# Substitutions in a minibinder against a bacterial plasmid stabilization protein

The target was a bacterial plasmid stabilization protein, or possibly one domain of it, with this sequence: MNTEFLPEADAEFREAVRYYEEEAPGVGMAFIAEVHRAISLIVQNPDAAVAVVSGIRRKVLHHFPYNVMYSVEAALVVIVAVAHQKRRPRYWRGRVKKLKERRGQIG

The starting minibinder had 66 residues: MPNEKAYFIRPDGTVEEVTPEEAKRLMKEEEAKGFRLVFRSRQGDLLVFMFENEKGEEVHFMIVRQ

Computed backbone of the complex, before any changes:
């Protein structure tokens, strides 16, 4: 099963990595490892978590105050957000609208 | 040539910056110790490799292109 980050989610991920690496050497790398470990668990069992809203699911990180928000398409896990837990709930909903509109255009 | 960096993350969380070529060699060494590649992902210019042994210990390798 393949994975894809939305551009906004990739930007959030990279900002978090930079932030943590500036706090201490290696912390940004630990963040990368935990995000991708979360993705591996999602890929292994993509339907395990219940949807939070509009078919979007959440994976909570253990050591960082972030959630990985994702949707499960046919053969694809789409990372919708790498969301700091203090952000407004569902701030990423506009990305979901765009994703749903594009589903009919994927060949 | 793009300036690539690689990282080796040990089971205890220790992070070591290595060259991409050292990362490839270390992956072979970890496989010889009983670690198996269990997940590989690409995110743009980032490659992440996750290895796990029978005890459930994990090592990670990352290659970051700048």
């Amino acid at each position: 099963m393949n994975t894809e980050f939305l551009p906004e989610a990739d930007a959030e991920f990279r900002e978090a990595v930079r932030y943590y690496e500036e706090e201490a050497p290696g912390v940004g790398m630990a963040f990368i490892a935990e995000v991708h470990r979360a993705i591996s668990l999602i890929v292994q069992n993509p339907d395990a978590a219940v949807a939070v809203v509009s078919g979007i699911r959440r994976k909570v990180l253990h050591h960082f105050p972030y959630n990985v928000m994702y949707s499960v398409e046919a053969a694809l896990v789409v990372i919708v957000a790498v969301a700091h837990q203090k952000r407004r709930p569902r701030y990423w909903r506009g990305r979901v609208k765009k994703l749903k509109e594009r589903r009919g255009q994927i060949g | 040539m793009p300036n690539e960096k690689a990282y080796f993350i040990r089971p205890d969380g220790t992070v070591e910056e290595v060259t991409p070529e050292e990362a490839k060699r270390l992956m072979k060494e970890e496989e010889a110790k009983g670690f198996r590649l269990v997940f590989r992902s690409r995110q743009g210019d980032l490659l992440v490799f996750m290895f796990e042994n029978e005890k459930g210990e994990e090592v990670h390798f990352m290659i970051v292109r700048q």

The site was mostly helical. The target's Met29, Ile32, Ala33, Ile39 and Val43 offered nonpolar surface around His36, Arg37 and Ser40. Its Asp10, Phe13 and Arg14, strand residues Thr3 and Phe5, and loop residue Gly26 completed the site, which the binder met mainly with its strands.

All structures and binding effects described here were computed, and none was measured. Each mutant was made from and compared with the template, meaning the best design up to that point. All substitutions were in the binder.

## Valine 48 to phenylalanine

This substitution was predicted to stabilize the complex greatly. On strand 4, valine had rested against the target's His36, whereas phenylalanine covered Ala33 as well. The binder's Leu46 traded target Phe13 for His36, among other shifts. The ring probably filled the space against the helix better, and this mutant became the template.

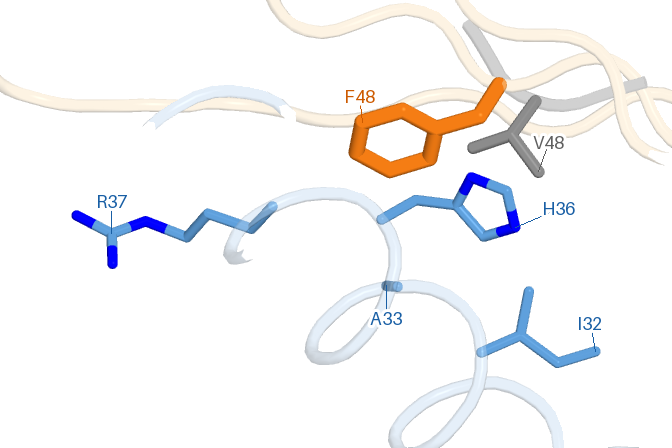
Valine 48 to phenylalanine beside Ile32, Ala33, His36 and Arg37, with the old side chain gray, the new one orange and target residues blue. In every panel, a dashed line is a polar contact in that particular model; the text follows the consensus of the predictions, so the two can differ.

## Serine 41 to asparagine and histidine 60 to aspartate

The mutant was expected to be a weaker binder and was set aside. Asn41, on strand 3, kept serine's hydrogen bond to target His36 and added one to Thr3. On strand 5, Asp60 replaced histidine's packing against target Arg37 with a salt bridge. These apparently favorable contacts did not explain the decline.

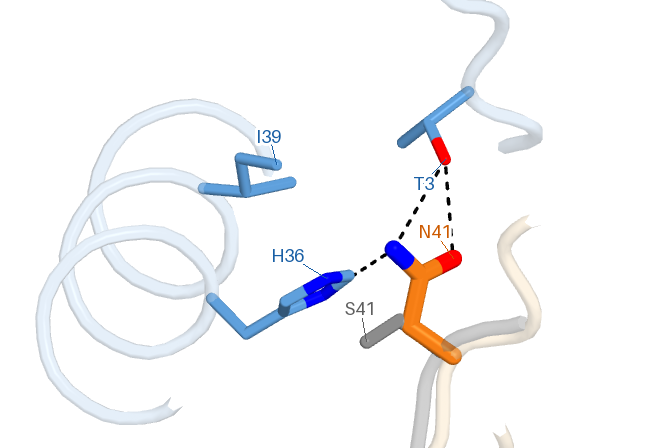
Serine 41 to asparagine, with target Thr3, His36 and Ile39.

## Tyrosine 7 to lysine and isoleucine 9 to histidine

Together these were predicted to diminish binding sharply, and no reliable bound arrangement emerged. On strand 1, Tyr7 had lain against target Met29, while Ile9 had only grazed Ala33. Charged or polar replacements may have suited that nonpolar patch poorly.

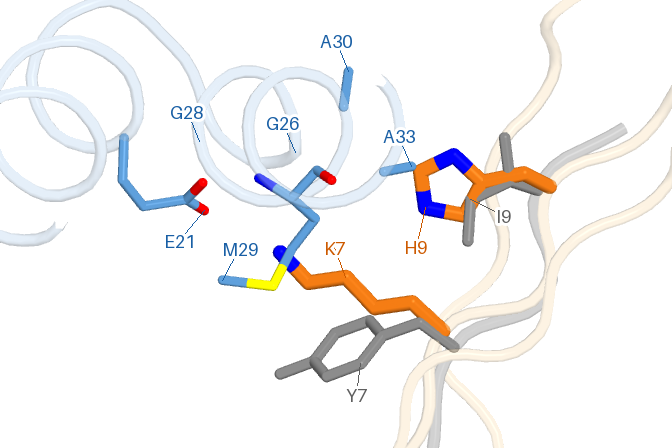
Tyrosine 7 to lysine and isoleucine 9 to histidine, overlaid on the template's pose near target Met29 and Ala33.

## Valine 15 to threonine and phenylalanine 48 to methionine

This pair was expected to reduce affinity greatly. Val15, on strand 2, had touched target Ala30, and Phe48 had covered Ala33 and His36, but the mutant could not be placed with confidence. Added polarity, loss of the ring, or both could have been responsible.

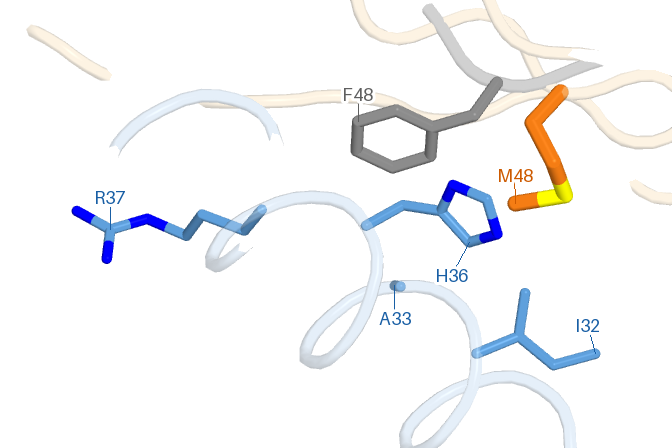
Phenylalanine 48 to methionine, with target Ile32, Ala33, His36 and Arg37.

## Serine 41 to asparagine and valine 64 to isoleucine

These substitutions were predicted to boost binding, and both were carried forward. Asn41 again bonded to target Thr3 as well as His36, and packed against the latter. On strand 5, Ile64 brushed target Met29 and Ile32, where valine had made no lasting contact. Longer reach may have helped at either position. The result also cast suspicion on Asp60 in the earlier Asn41 mutant.

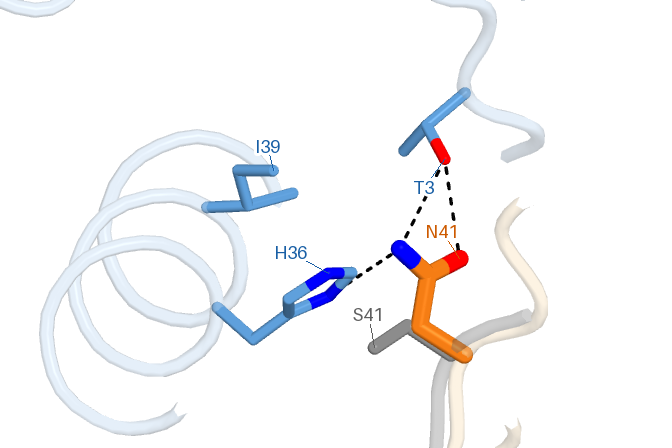
Serine 41 to asparagine beside target Thr3, His36 and Ile39.

## Tyrosine 7 to methionine and phenylalanine 48 to glutamate

The combination was predicted to destabilize the complex severely, leaving its geometry uncertain. It removed the rings that had met target Met29, Ala33 and His36. Burying glutamate's charge against the helix was a plausible cost, although its effect was not isolated.

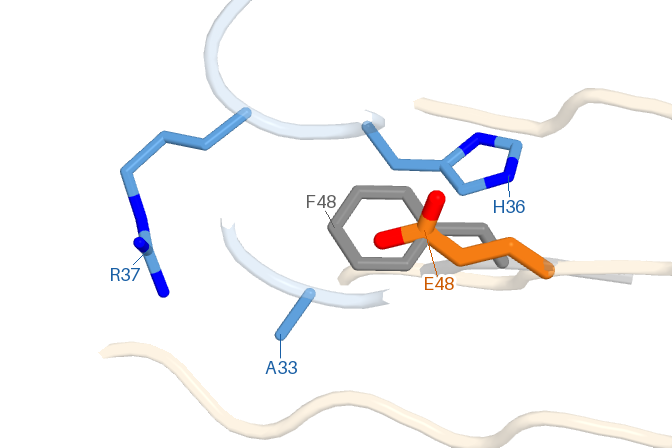
Phenylalanine 48 to glutamate, with target Ala33, His36 and Arg37.

## Tyrosine 7 to phenylalanine and phenylalanine 48 to histidine

This mutant was expected to be a far weaker binder and gave no dependable model of the complex. Both positions remained aromatic, so rings alone seemed insufficient. Smaller, more polar histidine may have covered target Ala33 and His36 poorly, or Tyr7's hydroxyl may have mattered.

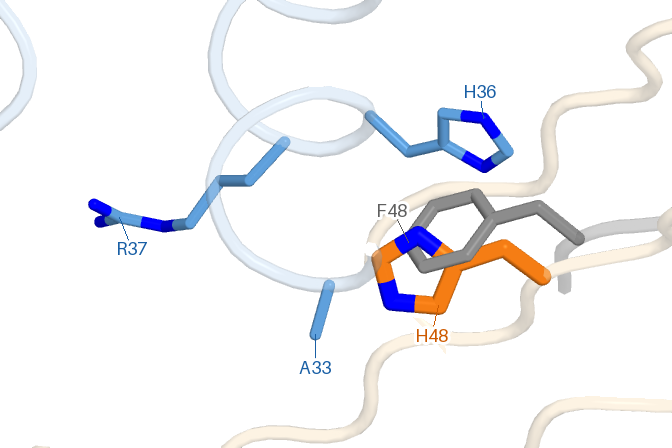
Phenylalanine 48 to histidine, with target Ala33, His36 and Arg37.

## Glutamine 43 to methionine and methionine 62 to isoleucine

The pair was expected to reduce affinity and was not kept. On strand 3, Met43 still packed against target Phe5, Phe13 and His36 and gained a backbone hydrogen bond to Arg14, but lost glutamine's bonds to Asp10 and His36. Ile62, on strand 5, preserved contact with target Met29 and Ile32, making the missing amide the likelier cause.

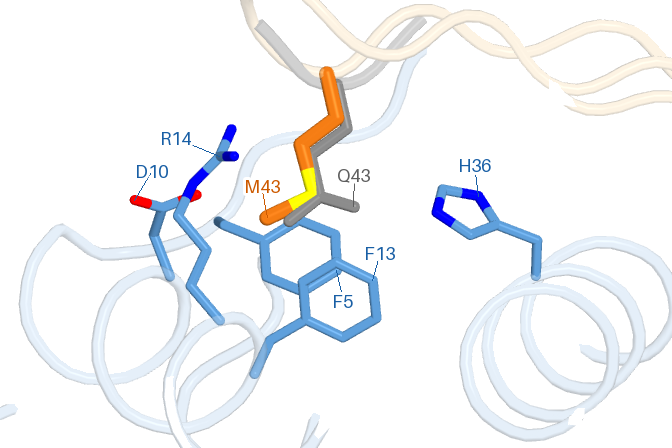
Glutamine 43 to methionine among target Phe5, Asp10, Phe13, Arg14 and His36.

## Glutamate 58 to arginine

This charge reversal was predicted to diminish binding drastically. Glu58, on strand 5, had formed a salt bridge with target Arg37. The mutant had no convincing placement, probably because repulsion between two arginines replaced that attraction.

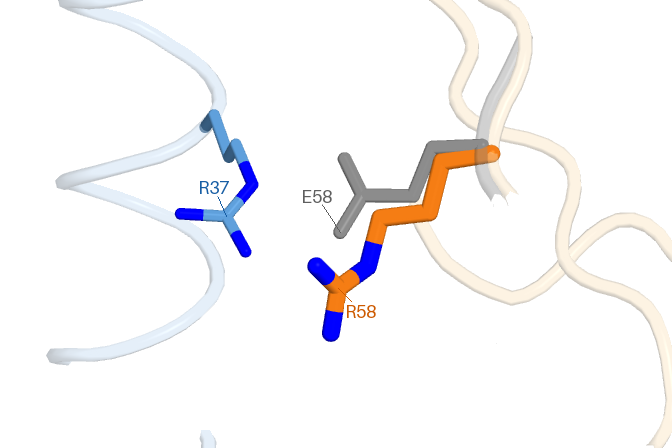
Glutamate 58 to arginine, overlaid on the template's pose beside target Arg37.

## Valine 15 to aspartate and glutamine 43 to methionine

These were predicted to destabilize the complex greatly, and no new contacts could be trusted. Aspartate put a charge where valine had met target Gly26 and Met29, which may have compounded the loss of Gln43's hydrogen bonds.

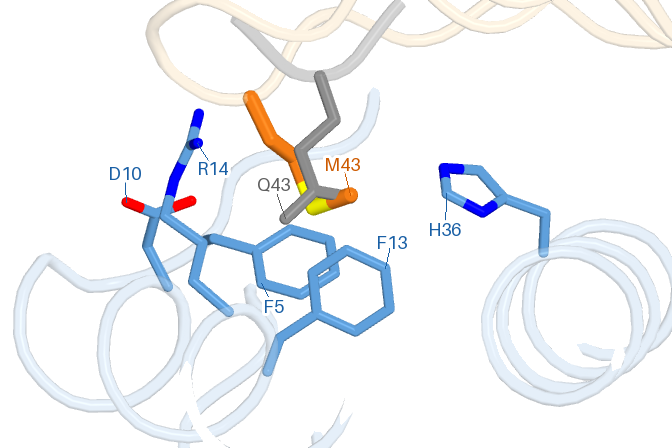
Glutamine 43 to methionine, with target Phe5, Asp10, Phe13, Arg14 and His36.

## Asparagine 41 to lysine

Lysine was expected to reduce affinity steeply, and the binding orientation was unresolved. Asparagine's compact, neutral amide had linked target Thr3 and His36. A long, positive side chain that only donates hydrogen bonds presumably could not reproduce that fit.

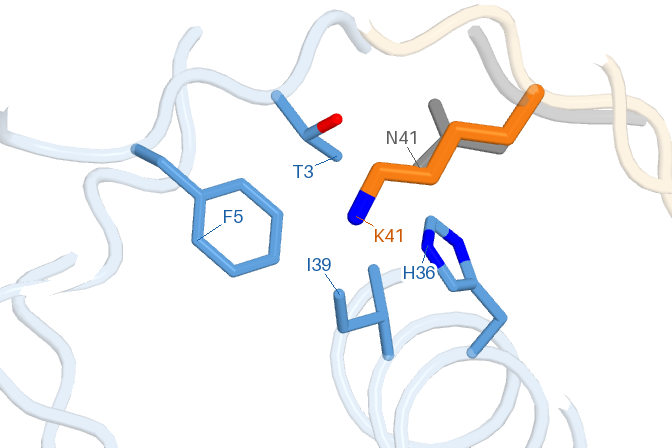
Asparagine 41 to lysine, superimposed on the template's pose near target Thr3, Phe5, His36 and Ile39.

## Phenylalanine 39 to isoleucine and glutamine 43 to valine

The mutant was expected to be a much weaker binder and could not be positioned reliably. Phe39, on strand 3, had covered target Ile39, Ser40 and Val43. Both replacements were shorter and probably reached less surface, and valine could not supply glutamine's side-chain hydrogen bonds.

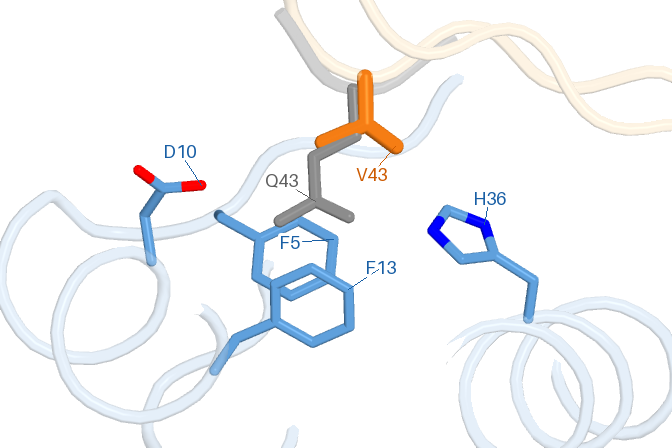
Glutamine 43 to valine, overlaid on the template's pose near target Phe5, Asp10, Phe13 and His36.

## Asparagine 41 to histidine and methionine 50 to serine

This pair was predicted to diminish binding greatly. His41 leaned on target Thr3 and Phe5 but made neither of asparagine's hydrogen bonds. On strand 4, Met50 had packed against target Arg37 in this template, whereas serine scarcely reached Ser40. Both losses plausibly contributed.

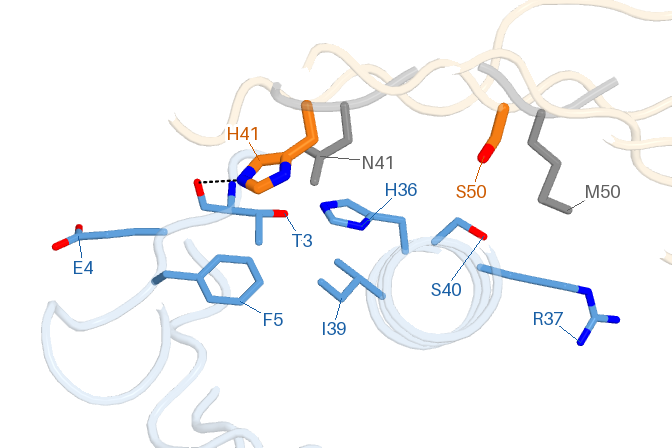
Asparagine 41 to histidine and methionine 50 to serine, with target Thr3, Phe5, His36, Arg37 and Ser40.

## Phenylalanine 39 to tyrosine and glutamate 58 to methionine

These substitutions were predicted to destabilize the complex strongly. Tyr39 left target Val43 and hydrogen-bonded to His36, which lost its bond to the binder's Asn41. Met58 still lay against target Arg37 but could not pair with its charge. New contacts elsewhere, including two with target Arg14, apparently did not compensate.

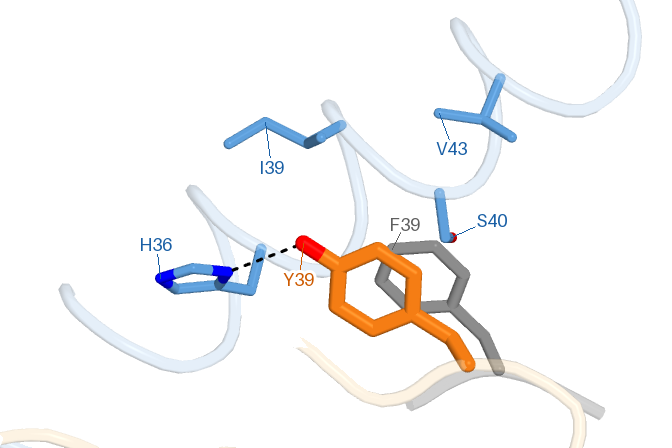
Phenylalanine 39 to tyrosine, with target His36, Ile39, Ser40 and Val43.

## Methionine 1 to aspartate and methionine 62 to isoleucine

The pair was expected to enhance affinity, and this mutant became the template. Position 1, in a loop, had no persistent target contact before or after, and Ile62 met target Met29 and Ile32 as methionine had. Elsewhere, binder Asp45 gained a salt bridge to target Arg14, and Ile64 settled against Met29. The benefit may therefore have been indirect, and could not be assigned to either substitution.

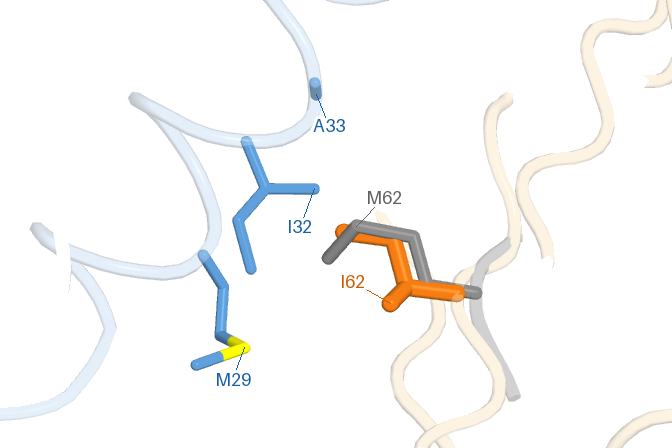
Methionine 62 to isoleucine, with target Met29, Ile32 and Ala33.

## Leucine 46 to phenylalanine and isoleucine 64 to methionine

This mutant was expected to be a weaker binder. On strand 4, Phe46 retained leucine's contacts with target Phe13 and Ile32 but exchanged His36 for Arg14, while Met64 stayed on Met29. Reduced packing around His36 was one possible explanation.

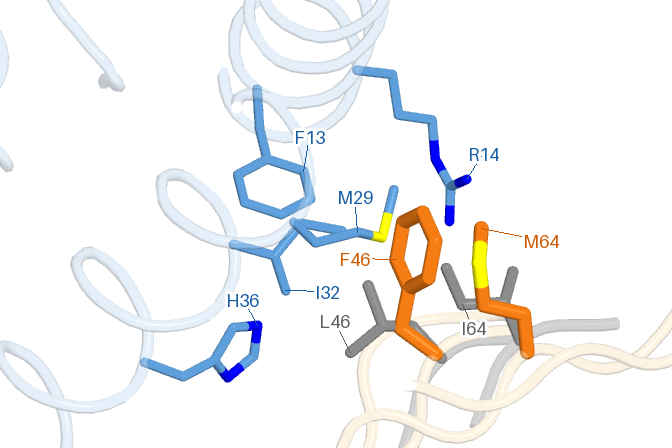
Leucine 46 to phenylalanine and isoleucine 64 to methionine, with target Phe13, Arg14, Met29, Ile32 and His36.

## Valine 15 to leucine and isoleucine 62 to tryptophan

These larger residues were expected to reduce affinity greatly. Leu15 kept target Met29 but lost Gly26. Trp62 added target Ala33, while the binder's His60 lost that contact, Ile64 left Met29, and Asp45's salt bridge disappeared. The bulky indole may have crowded its neighbors.

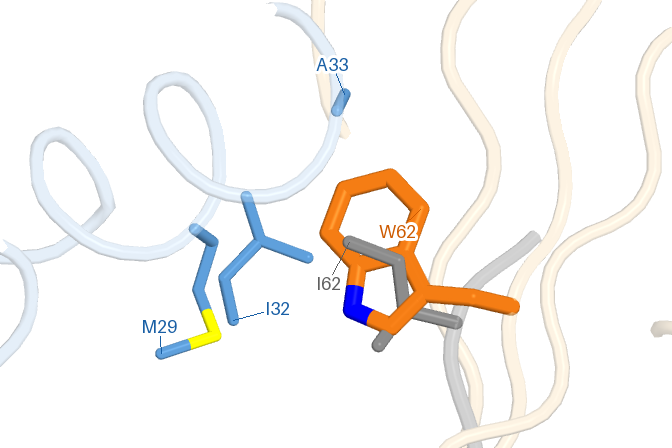
Isoleucine 62 to tryptophan, with target Met29, Ile32 and Ala33.

## Glutamine 43 to glutamate and glutamate 58 to lysine

The combination was predicted to diminish binding severely, with no trustworthy bound structure. Gln43 had bonded to target Asp10, and Glu58 had paired with Arg37. Each replacement carried the same charge as that target partner, so repulsion was likely at both sites.

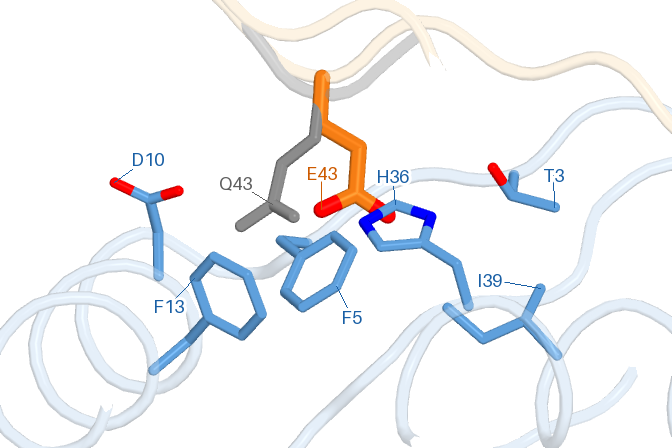
Glutamine 43 to glutamate, superimposed on the template's pose near target Phe5, Asp10, Phe13 and His36.

## Glycine 44 to aspartate and methionine 50 to histidine

These were predicted to destabilize the complex greatly. In a loop where glycine had only skimmed target Arg14, Asp44 formed a salt bridge with it but also approached the negative Asp10. His50 exchanged packing against target Arg37 for a hydrogen bond to Ser40. Repulsion and lost packing probably outweighed the new bonds.

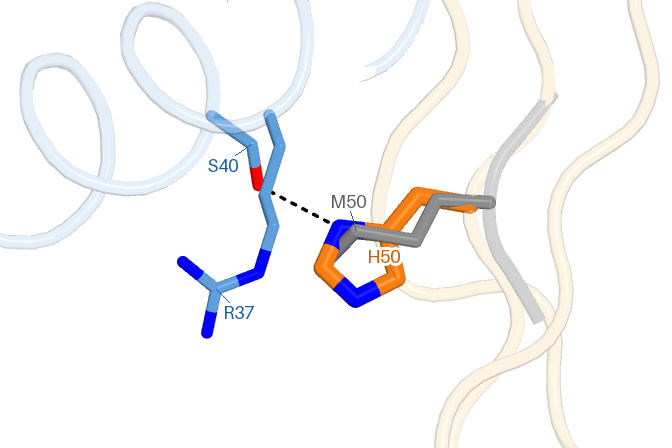
Methionine 50 to histidine, with target Arg37 and Ser40.

## The final design

The best design combined methionine 1 to aspartate, serine 41 to asparagine, valine 48 to phenylalanine, methionine 62 to isoleucine and valine 64 to isoleucine. Its interface was modelled with confidence, and it was expected to be a far stronger binder than the start.

Its sequence was: DPNEKAYFIRPDGTVEEVTPEEAKRLMKEEEAKGFRLVFRNRQGDLLFFMFENEKGEEVHFIIIRQ

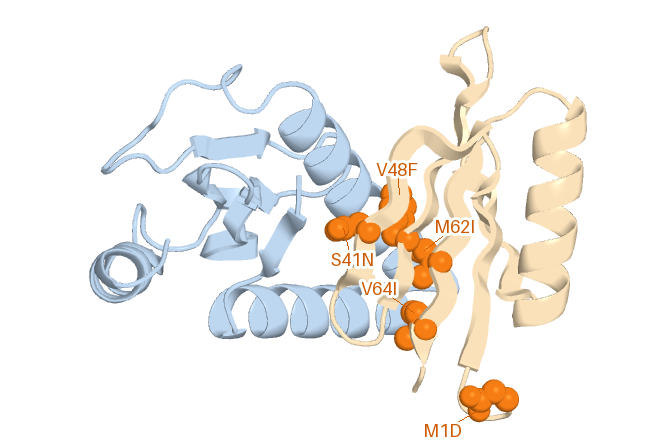
The final complex, with the target pale blue, the binder pale orange and side chains that differ from the start as orange spheres.

## What the target wanted from a binder

The predictions favored phenylalanine at binder position 48, over target Ala33 and His36, with neutral amides nearby: Asn41 bonding to target Thr3 and His36, and Gln43 to Asp10 and His36. They also favored a negative residue at 58, opposite target Arg37. Single substitutions supported the choices at 41, 48 and 58, while the other preferences were inferred from pairs.

Around these positions, the favored binder covered the target's Met29 patch with Tyr7, Val15, Ile62 and Ile64, and extended the nonpolar packing along the helix with Leu46, Met50 and Phe39. The predictions argued against positive charge at 41 or 58, polar replacements in the nonpolar contacts, and excess bulk at 46 or 62. A new hydrogen bond or salt bridge did not ensure better predicted binding, especially when existing contacts were lost along the way.